The binder, a nanobody, covers a surface made of a helical face and the adjoining strands of an archaeal ChsH2 rubredoxin-like zinc ribbon domain-containing protein.

Target sequence: MSIESFYEYPAGIALSIFLQGLREGKLIASRCGKCNTSHIPPRSYCAKCLNPINDFHEITGLGFVETFTCSHISLDGSQAQPVTWVYVRFEGVEGGLLHRLDPSVAPEKALKVRPVYHGERIGSILDIKWFTKAE

Starting nanobody: QWQLVESGGGLVQAGGSLRLSCTASGFTSRPLATGWYRQTAGNEREWVAFIFSSGSTGYADSVKGRFTISRDNAKNTVYLQMNSLKPEDTAVYYCAAMYIGFRQSIYYWGQGTPVTVSS

Structure prediction before any mutation:
Amino acid sequence: MSIESFYEYPAGIALSIFLQGLREGKLIASRCGKCNTSHIPPRSYCAKCLNPINDFHEITGLGFVETFTCSHISLDGSQAQPVTWVYVRFEGVEGGLLHRLDPSVAPEKALKVRPVYHGERIGSILDIKWFTKAE
Amino acid sequence: QWQLVESGGGLVQAGGSLRLSCTASGFTSRPLATGWYRQTAGNEREWVAFIFSSGSTGYADSVKGRFTISRDNAKNTVYLQMNSLKPEDTAVYYCAAMYIGFRQSIYYWGQGTPVTVSS
């Protein structure tokens, strides 16, 4: 079981842009032209306005942990090292990203975090290794 | 000064093919993506296909399997091969170069090339 199986991937233009952003070590959000709502993962249509989205922007600020959980489940059912999962949100942006937390970091609500990317990236959410404590 | 010049539009019967070209000049940096939008009267422009700086491609669902985007870096030209054309593909096709910044995306547009698919 991979982290990708937990994601509801964006569709259309937003999928293509999001994955390209990850290849470049960037988080890209969508912005609705009518209601000005930003969302990550980016959307091709605004759920509130039901109109196409053609405006996108890089996330410039740090993320923060809205919630977290700890899991010991491995892909094959064997005992595995604990993994802390965080739901990371960004100020002024709807939605968020579910990902692994750096195992050296103690989780807490509102913890400021940044993504750590693998050096070789393929255009996948797995291009992010984990989120780690900012600073 | 930057320029995007489209060519290859025209009249074609349903089931036929056309190849659109877009030649870019005068840009100081590589866009995130170059590609195509299309517009019918009374509607907003609709995304068709992008080719990204990495070489990866993306397509609208309505054109997947029929349209292919490609790039010739030596000629600074992006192509849209349109096969199995339908009357619903009738539109003005615009070349677009897209940049994404911290506040917004910025699009640079060509003048458009009309495509008419007759039944």

The target's helical face runs from Gly12 to Glu24, while the strands supply Ile28, Arg31 and Asp55 to Glu58, flanked by loop residues Asn54 and Thr60. Numbering is sequential along each chain and follows no antibody scheme. All structures and binding outcomes here come from computational prediction, and none is measured. Each mutant is compared with its parent, the best design up to that point.

## Mutant 1: p.Phe52Arg

Phe52 in the binder's CDR2 lies against target Ser16, Ile17 and Gln20. With arginine in its place, the mutant greatly underperforms in silico and is set aside. No reliable binding mode emerges, probably because a flexible, charged side chain is a poor cover for the nonpolar Ile17.

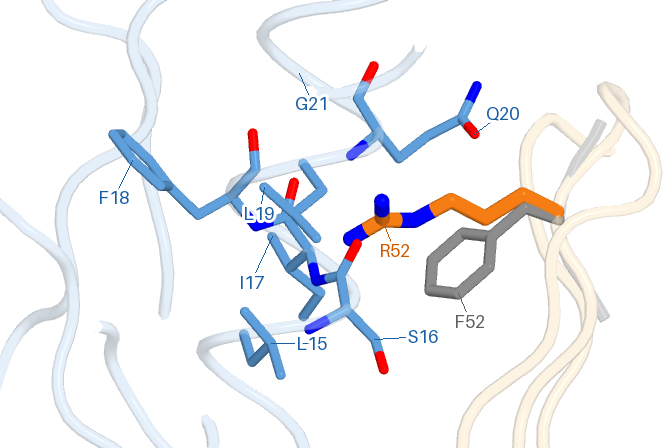
Substitution p.Phe52Arg overlaid on the parent's pose near target Ser16, Ile17 and Gln20, with the old side chain gray, the new one orange and target residues blue. These views use one predicted model apiece and draw its polar contacts as dashes; a bond that most other predictions lack is treated as absent in the text.

## Mutant 2: p.Gln104Gly

Gln104 in CDR3 only grazes target Arg31, Asp55, Phe56 and His57. Removing its side chain is computed to be highly unfavorable, and the parent stays. The binder's placement becomes uncertain, which such faint contacts do not explain; glycine may leave this version of the loop too mobile.

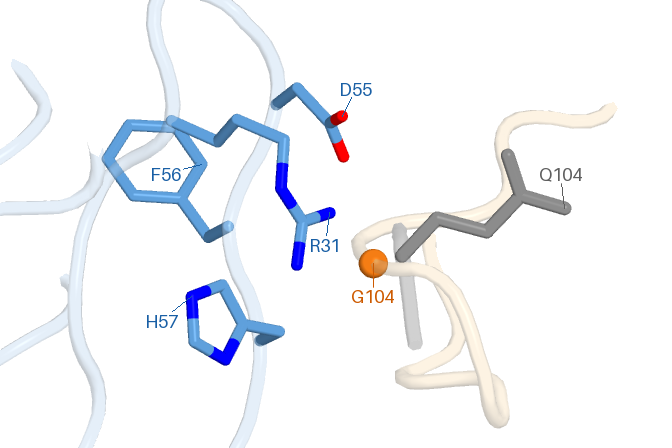
Substitution p.Gln104Gly overlaid on the parent's pose beside target Arg31, Asp55, Phe56 and His57.

## Mutant 3: p.Phe52Asn/p.Ser105Phe

Binder Phe52 covers the helix, while Ser105 in CDR3 hydrogen-bonds to target Asp55 and the backbone of Asn54 and Phe56. The double mutant comes out far behind in the prediction and is dropped. It has no dependable docked position. Lost aromatic packing or a bulky ring disrupting the serine's bonds could be responsible, but the two effects cannot be separated.

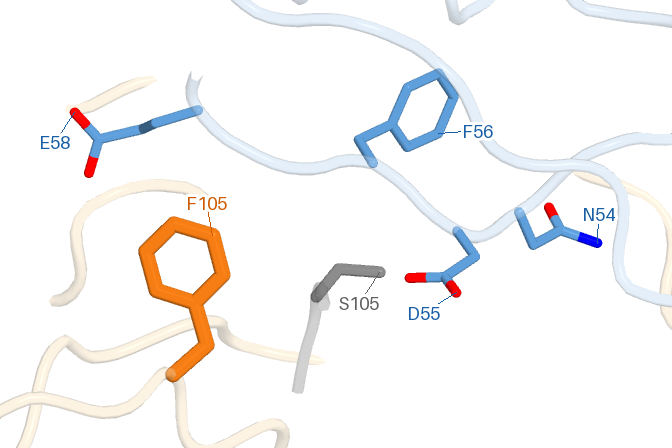
Substitution p.Ser105Phe overlaid on the parent's pose near target Asn54, Asp55 and Phe56.

## Mutant 4: p.Tyr107Phe

Tyr107 in CDR3 rests on target Asn54 and hydrogen-bonds to its backbone. The phenylalanine mutant is expected to be a much weaker binder, so tyrosine remains. The complex is no longer modelled with confidence. Since only the hydroxyl is removed, its hydrogen bond appears to be an important anchor.

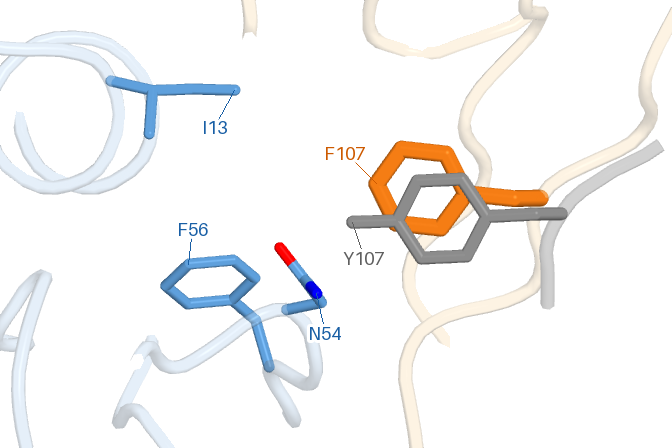
Substitution p.Tyr107Phe with target Ile13, Asn54 and Phe56.

## Mutant 5: p.Phe102Tyr

Phe102 in CDR3 leans on target Glu58 and Thr60. Tyrosine performs about equally in silico and is not adopted. Its ring meets the same residues, and the added hydroxyl apparently finds no partner.

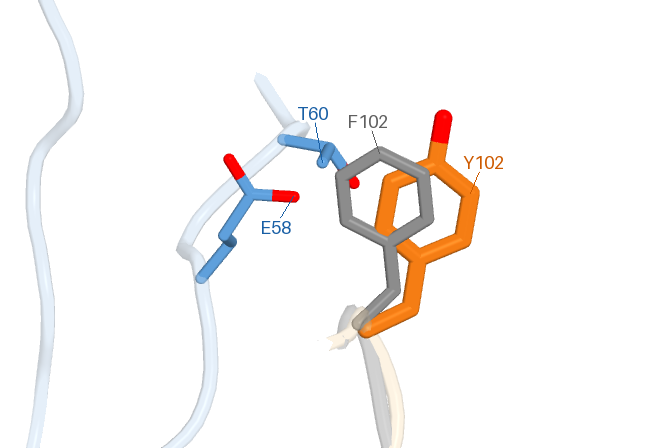
Substitution p.Phe102Tyr beside target Glu58 and Thr60.

## Mutant 6: p.Gly58Val

The binder's Gly58, in CDR2, scarcely reaches target Ser16. With valine, the modelled interface improves greatly, and this mutant becomes the parent. Val58 contacts target Gly12, Ile13 and Ser16, suggesting that a compact nonpolar group fills empty space beside the helix. Binder Leu32 also gains contact with target Ile17, while framework Trp47 loses target Gly12.

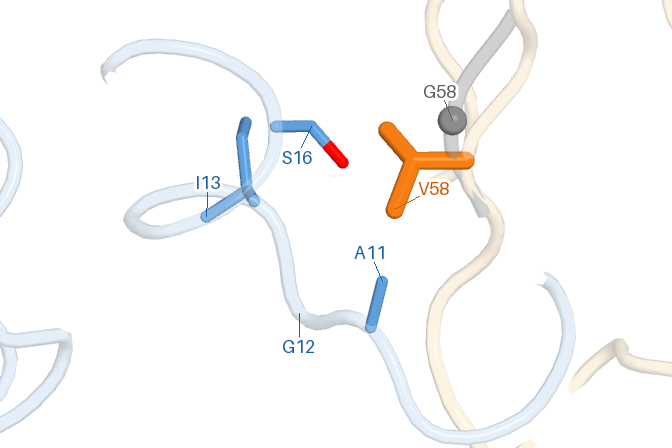
Substitution p.Gly58Val near target Gly12, Ile13 and Ser16.

## Mutant 7: p.Val58Lys

Lysine replaces the new valine, which sits against target Gly12, Ile13 and Ser16. The modelled interface deteriorates sharply, and valine is kept. Lys58 retains only the Gly12 contact, and a hydrogen bond from binder Tyr37 to target Asn54 disappears. A long, charged side chain probably suits this largely nonpolar patch poorly.

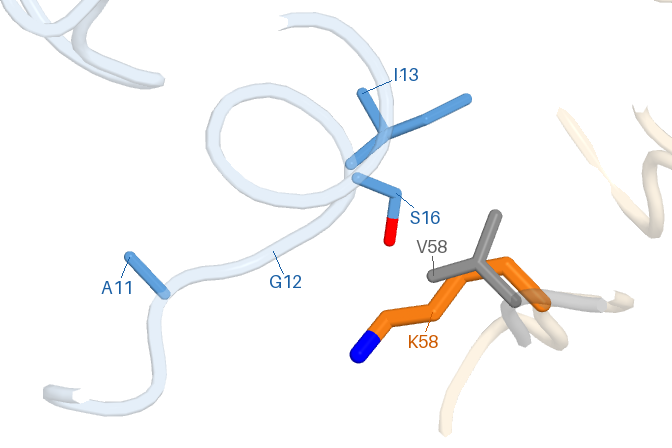
Substitution p.Val58Lys near target Gly12, Ile13 and Ser16.

## Mutant 8: p.Leu32Phe

Leu32 in CDR1 touches target Ile17 and Gln20. The phenylalanine mutant outperforms the parent in silico and replaces it. The ring keeps those contacts and extends to target Gly21, Glu24 and Ile28, plausibly occupying the hollow that glycine leaves on the helix. Elsewhere, binder Tyr107 gains packing against target Asn54, Tyr37 loses its bond to that residue, and Val58 loses target Gly12 and Ile13.

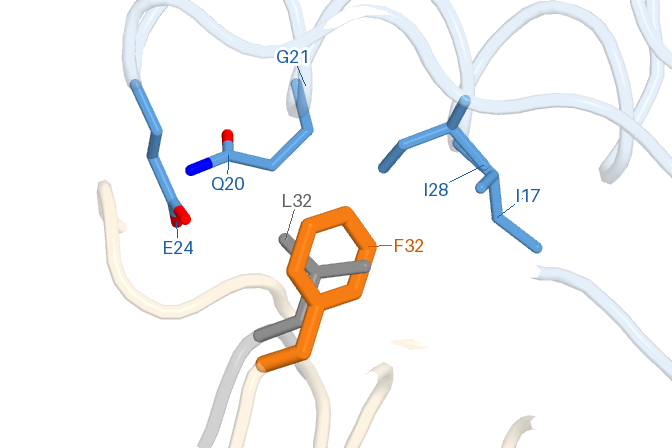
Substitution p.Leu32Phe among target Ile17, Gln20, Gly21, Glu24 and Ile28.

## Mutant 9: p.Phe102Pro/p.Gln104Gly

In CDR3, Phe102 lies on target Glu58 and Thr60, and Gln104 skims target Arg31 and Asp55 to His57. The pair of substitutions comes out ahead in the prediction, and both are carried forward. Pro102 keeps only Thr60, Gly104 remains marginal, and binder Ser105 loses packing against target Phe56, so contacts do not account for the gain.

Proline may restrain the loop enough to accommodate a glycine that fared badly alone. The parent has also changed since mutant 2, however, and neither substitution can be credited separately.

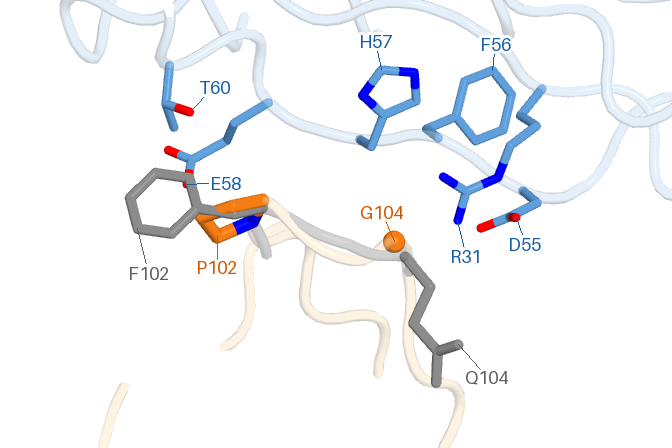
Substitutions p.Phe102Pro/p.Gln104Gly with target Arg31, Asp55 to Glu58, and Thr60.

## Mutant 10: p.Phe32Tyr

Binder Phe32 spans target Ile17, Gln20, Gly21, Glu24 and Ile28. Tyrosine is computed to be roughly neutral, leaving the parent in place. It hydrogen-bonds to the backbone of Ile17 and Gly21 and still lies against Ile17, Gln20 and Glu24. The new bonds may simply offset the packing lost at Gly21 and Ile28.

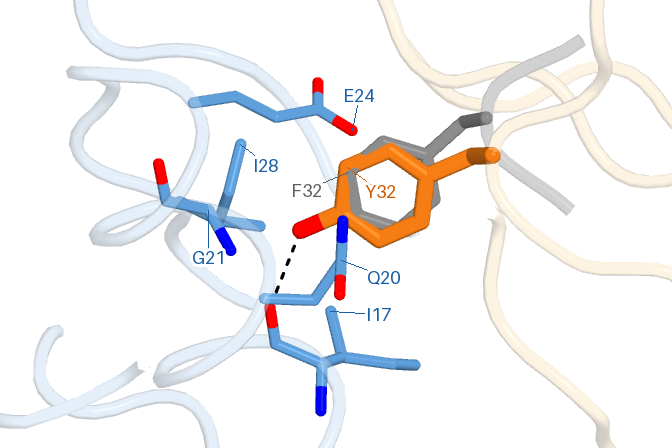
Substitution p.Phe32Tyr among target Ile17, Gln20, Gly21, Glu24 and Ile28.

## Mutant 11: p.Phe32Trp

Tryptophan enlarges the same binder ring, which bridges the helix and target Ile28. This mutant is expected to be a weaker binder and is not kept. Trp32 touches target Ile17, Gln20 and Gly21 but misses Glu24 and Ile28. Binder Ile100 also loses Ile28, although Pro102 gains target Glu58. The indole seems too large to seat as phenylalanine does.

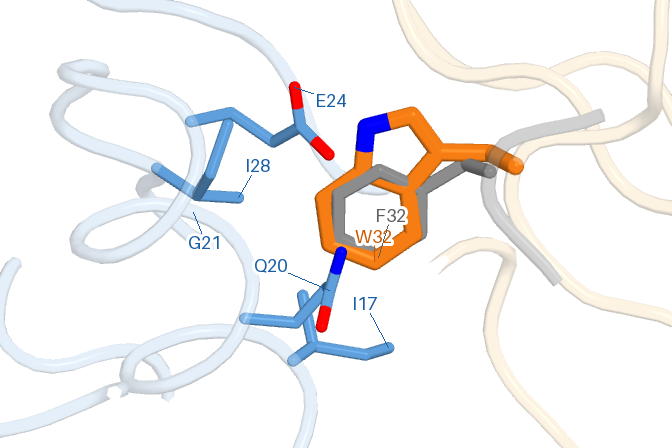
Substitution p.Phe32Trp among target Ile17, Gln20, Gly21, Glu24 and Ile28.

## Mutant 12: p.Phe32Asn

A small amide replaces the binder ring lying over target Gly21 and its neighbors. The mutant underperforms in silico by a wide margin, and Phe32 stays. No trustworthy arrangement of the complex is found, presumably because asparagine is too short and polar to cover this patch.

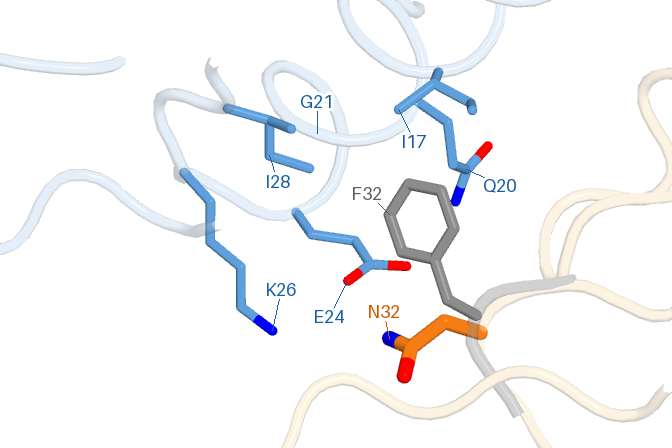
Substitution p.Phe32Asn overlaid on the parent's pose near target Ile17, Gly21, Glu24 and Ile28.

## Mutant 13: p.Ser56Glu

Binder Ser56, in CDR2, makes only glancing contact with target Gln20. Glutamate comes out about level in the prediction and is not retained. It just brushes target Arg23 without forming a salt bridge, consistent with a peripheral position.

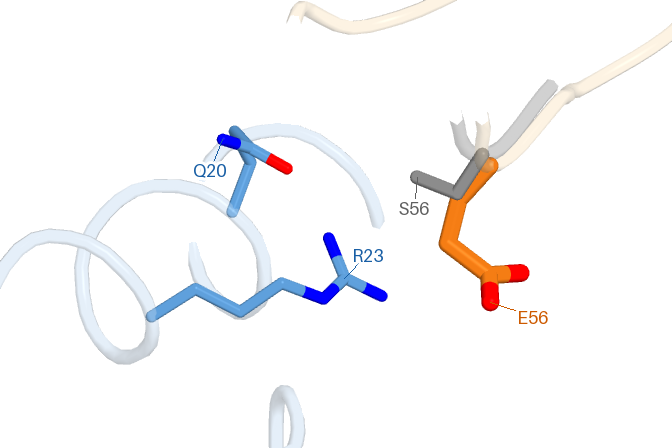
Substitution p.Ser56Glu beside target Gln20 and Arg23.

## Mutant 14: p.Phe32Thr/p.Arg103Ile

Binder Phe32 covers the patch around target Gly21, and Arg103 in CDR3 bonds through its backbone to target Arg31. Replacing both is computed to be strongly unfavorable, so the parent stands. Thr32 has no persistent contact, whereas Ile103 preserves the backbone bond. Binder Tyr37, Trp47 and Val58 regain contact with target Asn54, Gly12 and Ile13, respectively. Loss of the ring is the likelier cause, in line with mutant 12, though a contribution from position 103 cannot be excluded.

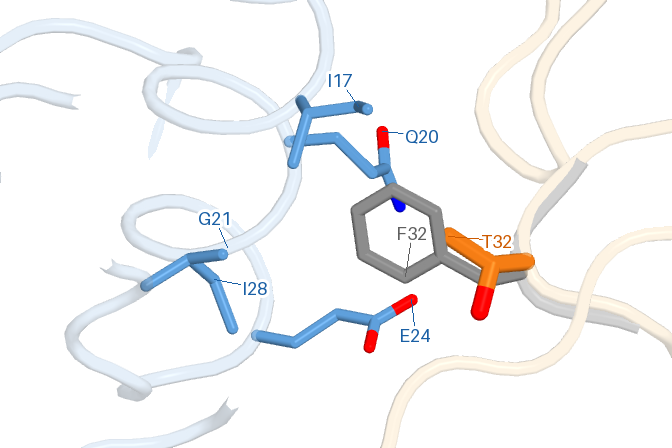
Substitution p.Phe32Thr among target Ile17, Gln20, Gly21, Glu24 and Ile28.

## Mutant 15: p.Ser54Leu

Binder Ser54, in CDR2, hydrogen-bonds to target Gln20 and touches Arg23. With leucine the modelled interface is about as good as before, and serine is kept. Leu54 rests on target Arg23 and Glu24. Binder Ser53 also loses its bond to Gln20 while Ser56 gains one, so the exchanges probably cancel.

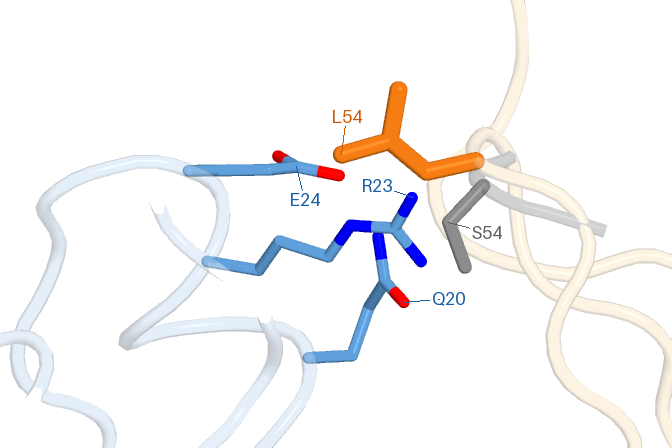
Substitution p.Ser54Leu beside target Gln20, Arg23 and Glu24.

## Best design and interface preferences

The best design is mutant 9, which carries p.Leu32Phe/p.Gly58Val/p.Phe102Pro/p.Gln104Gly. It far outperforms the starting nanobody in silico, and its interface is predicted with confidence.

Its sequence: QWQLVESGGGLVQAGGSLRLSCTASGFTSRPFATGWYRQTAGNEREWVAFIFSSGSTVYADSVKGRFTISRDNAKNTVYLQMNSLKPEDTAVYYCAAMYIGPRGSIYYWGQGTPVTVSS

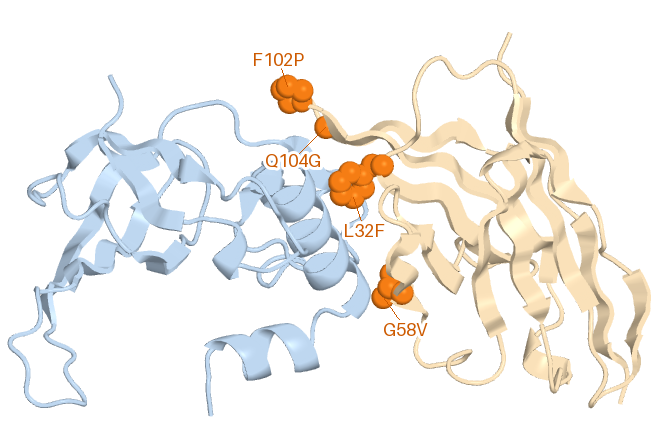
The whole final complex, with the target pale blue, the binder pale orange and side chains that differ from the start as orange spheres.

Along the target's helix, the predictions favor nonpolar side chains of fitting size. Binder position 32 suits phenylalanine or tyrosine over target Gly21, position 52 suits phenylalanine against Ile17, and position 58 suits a compact valine beside Ser16. Binder Trp47 and Phe50 cover target Ile13, Met98 meets Ile17, and Ser53 bonds to Gln20 and Glu24, although these positions are not varied.

Along the strands, the predictions favor a CDR3 that keeps its hydrogen bonds: the backbones of Gly101 and Arg103 to target Glu58 and Arg31, the small Ser105 to target Asn54 through Phe56, and the Tyr107 hydroxyl to Asn54. Binder Ile100 adds nonpolar contact with target Ile28, Phe56 and His57, and Pro102 and Gly104 are favored as a pair.

The substitutions tried at binder positions 54 and 56 make little computed difference. The predictions disfavor long, positively charged residues at 52 and 58, small polar residues or tryptophan at 32, removal of the hydroxyl at 107, and glycine alone at 104 in the starting design.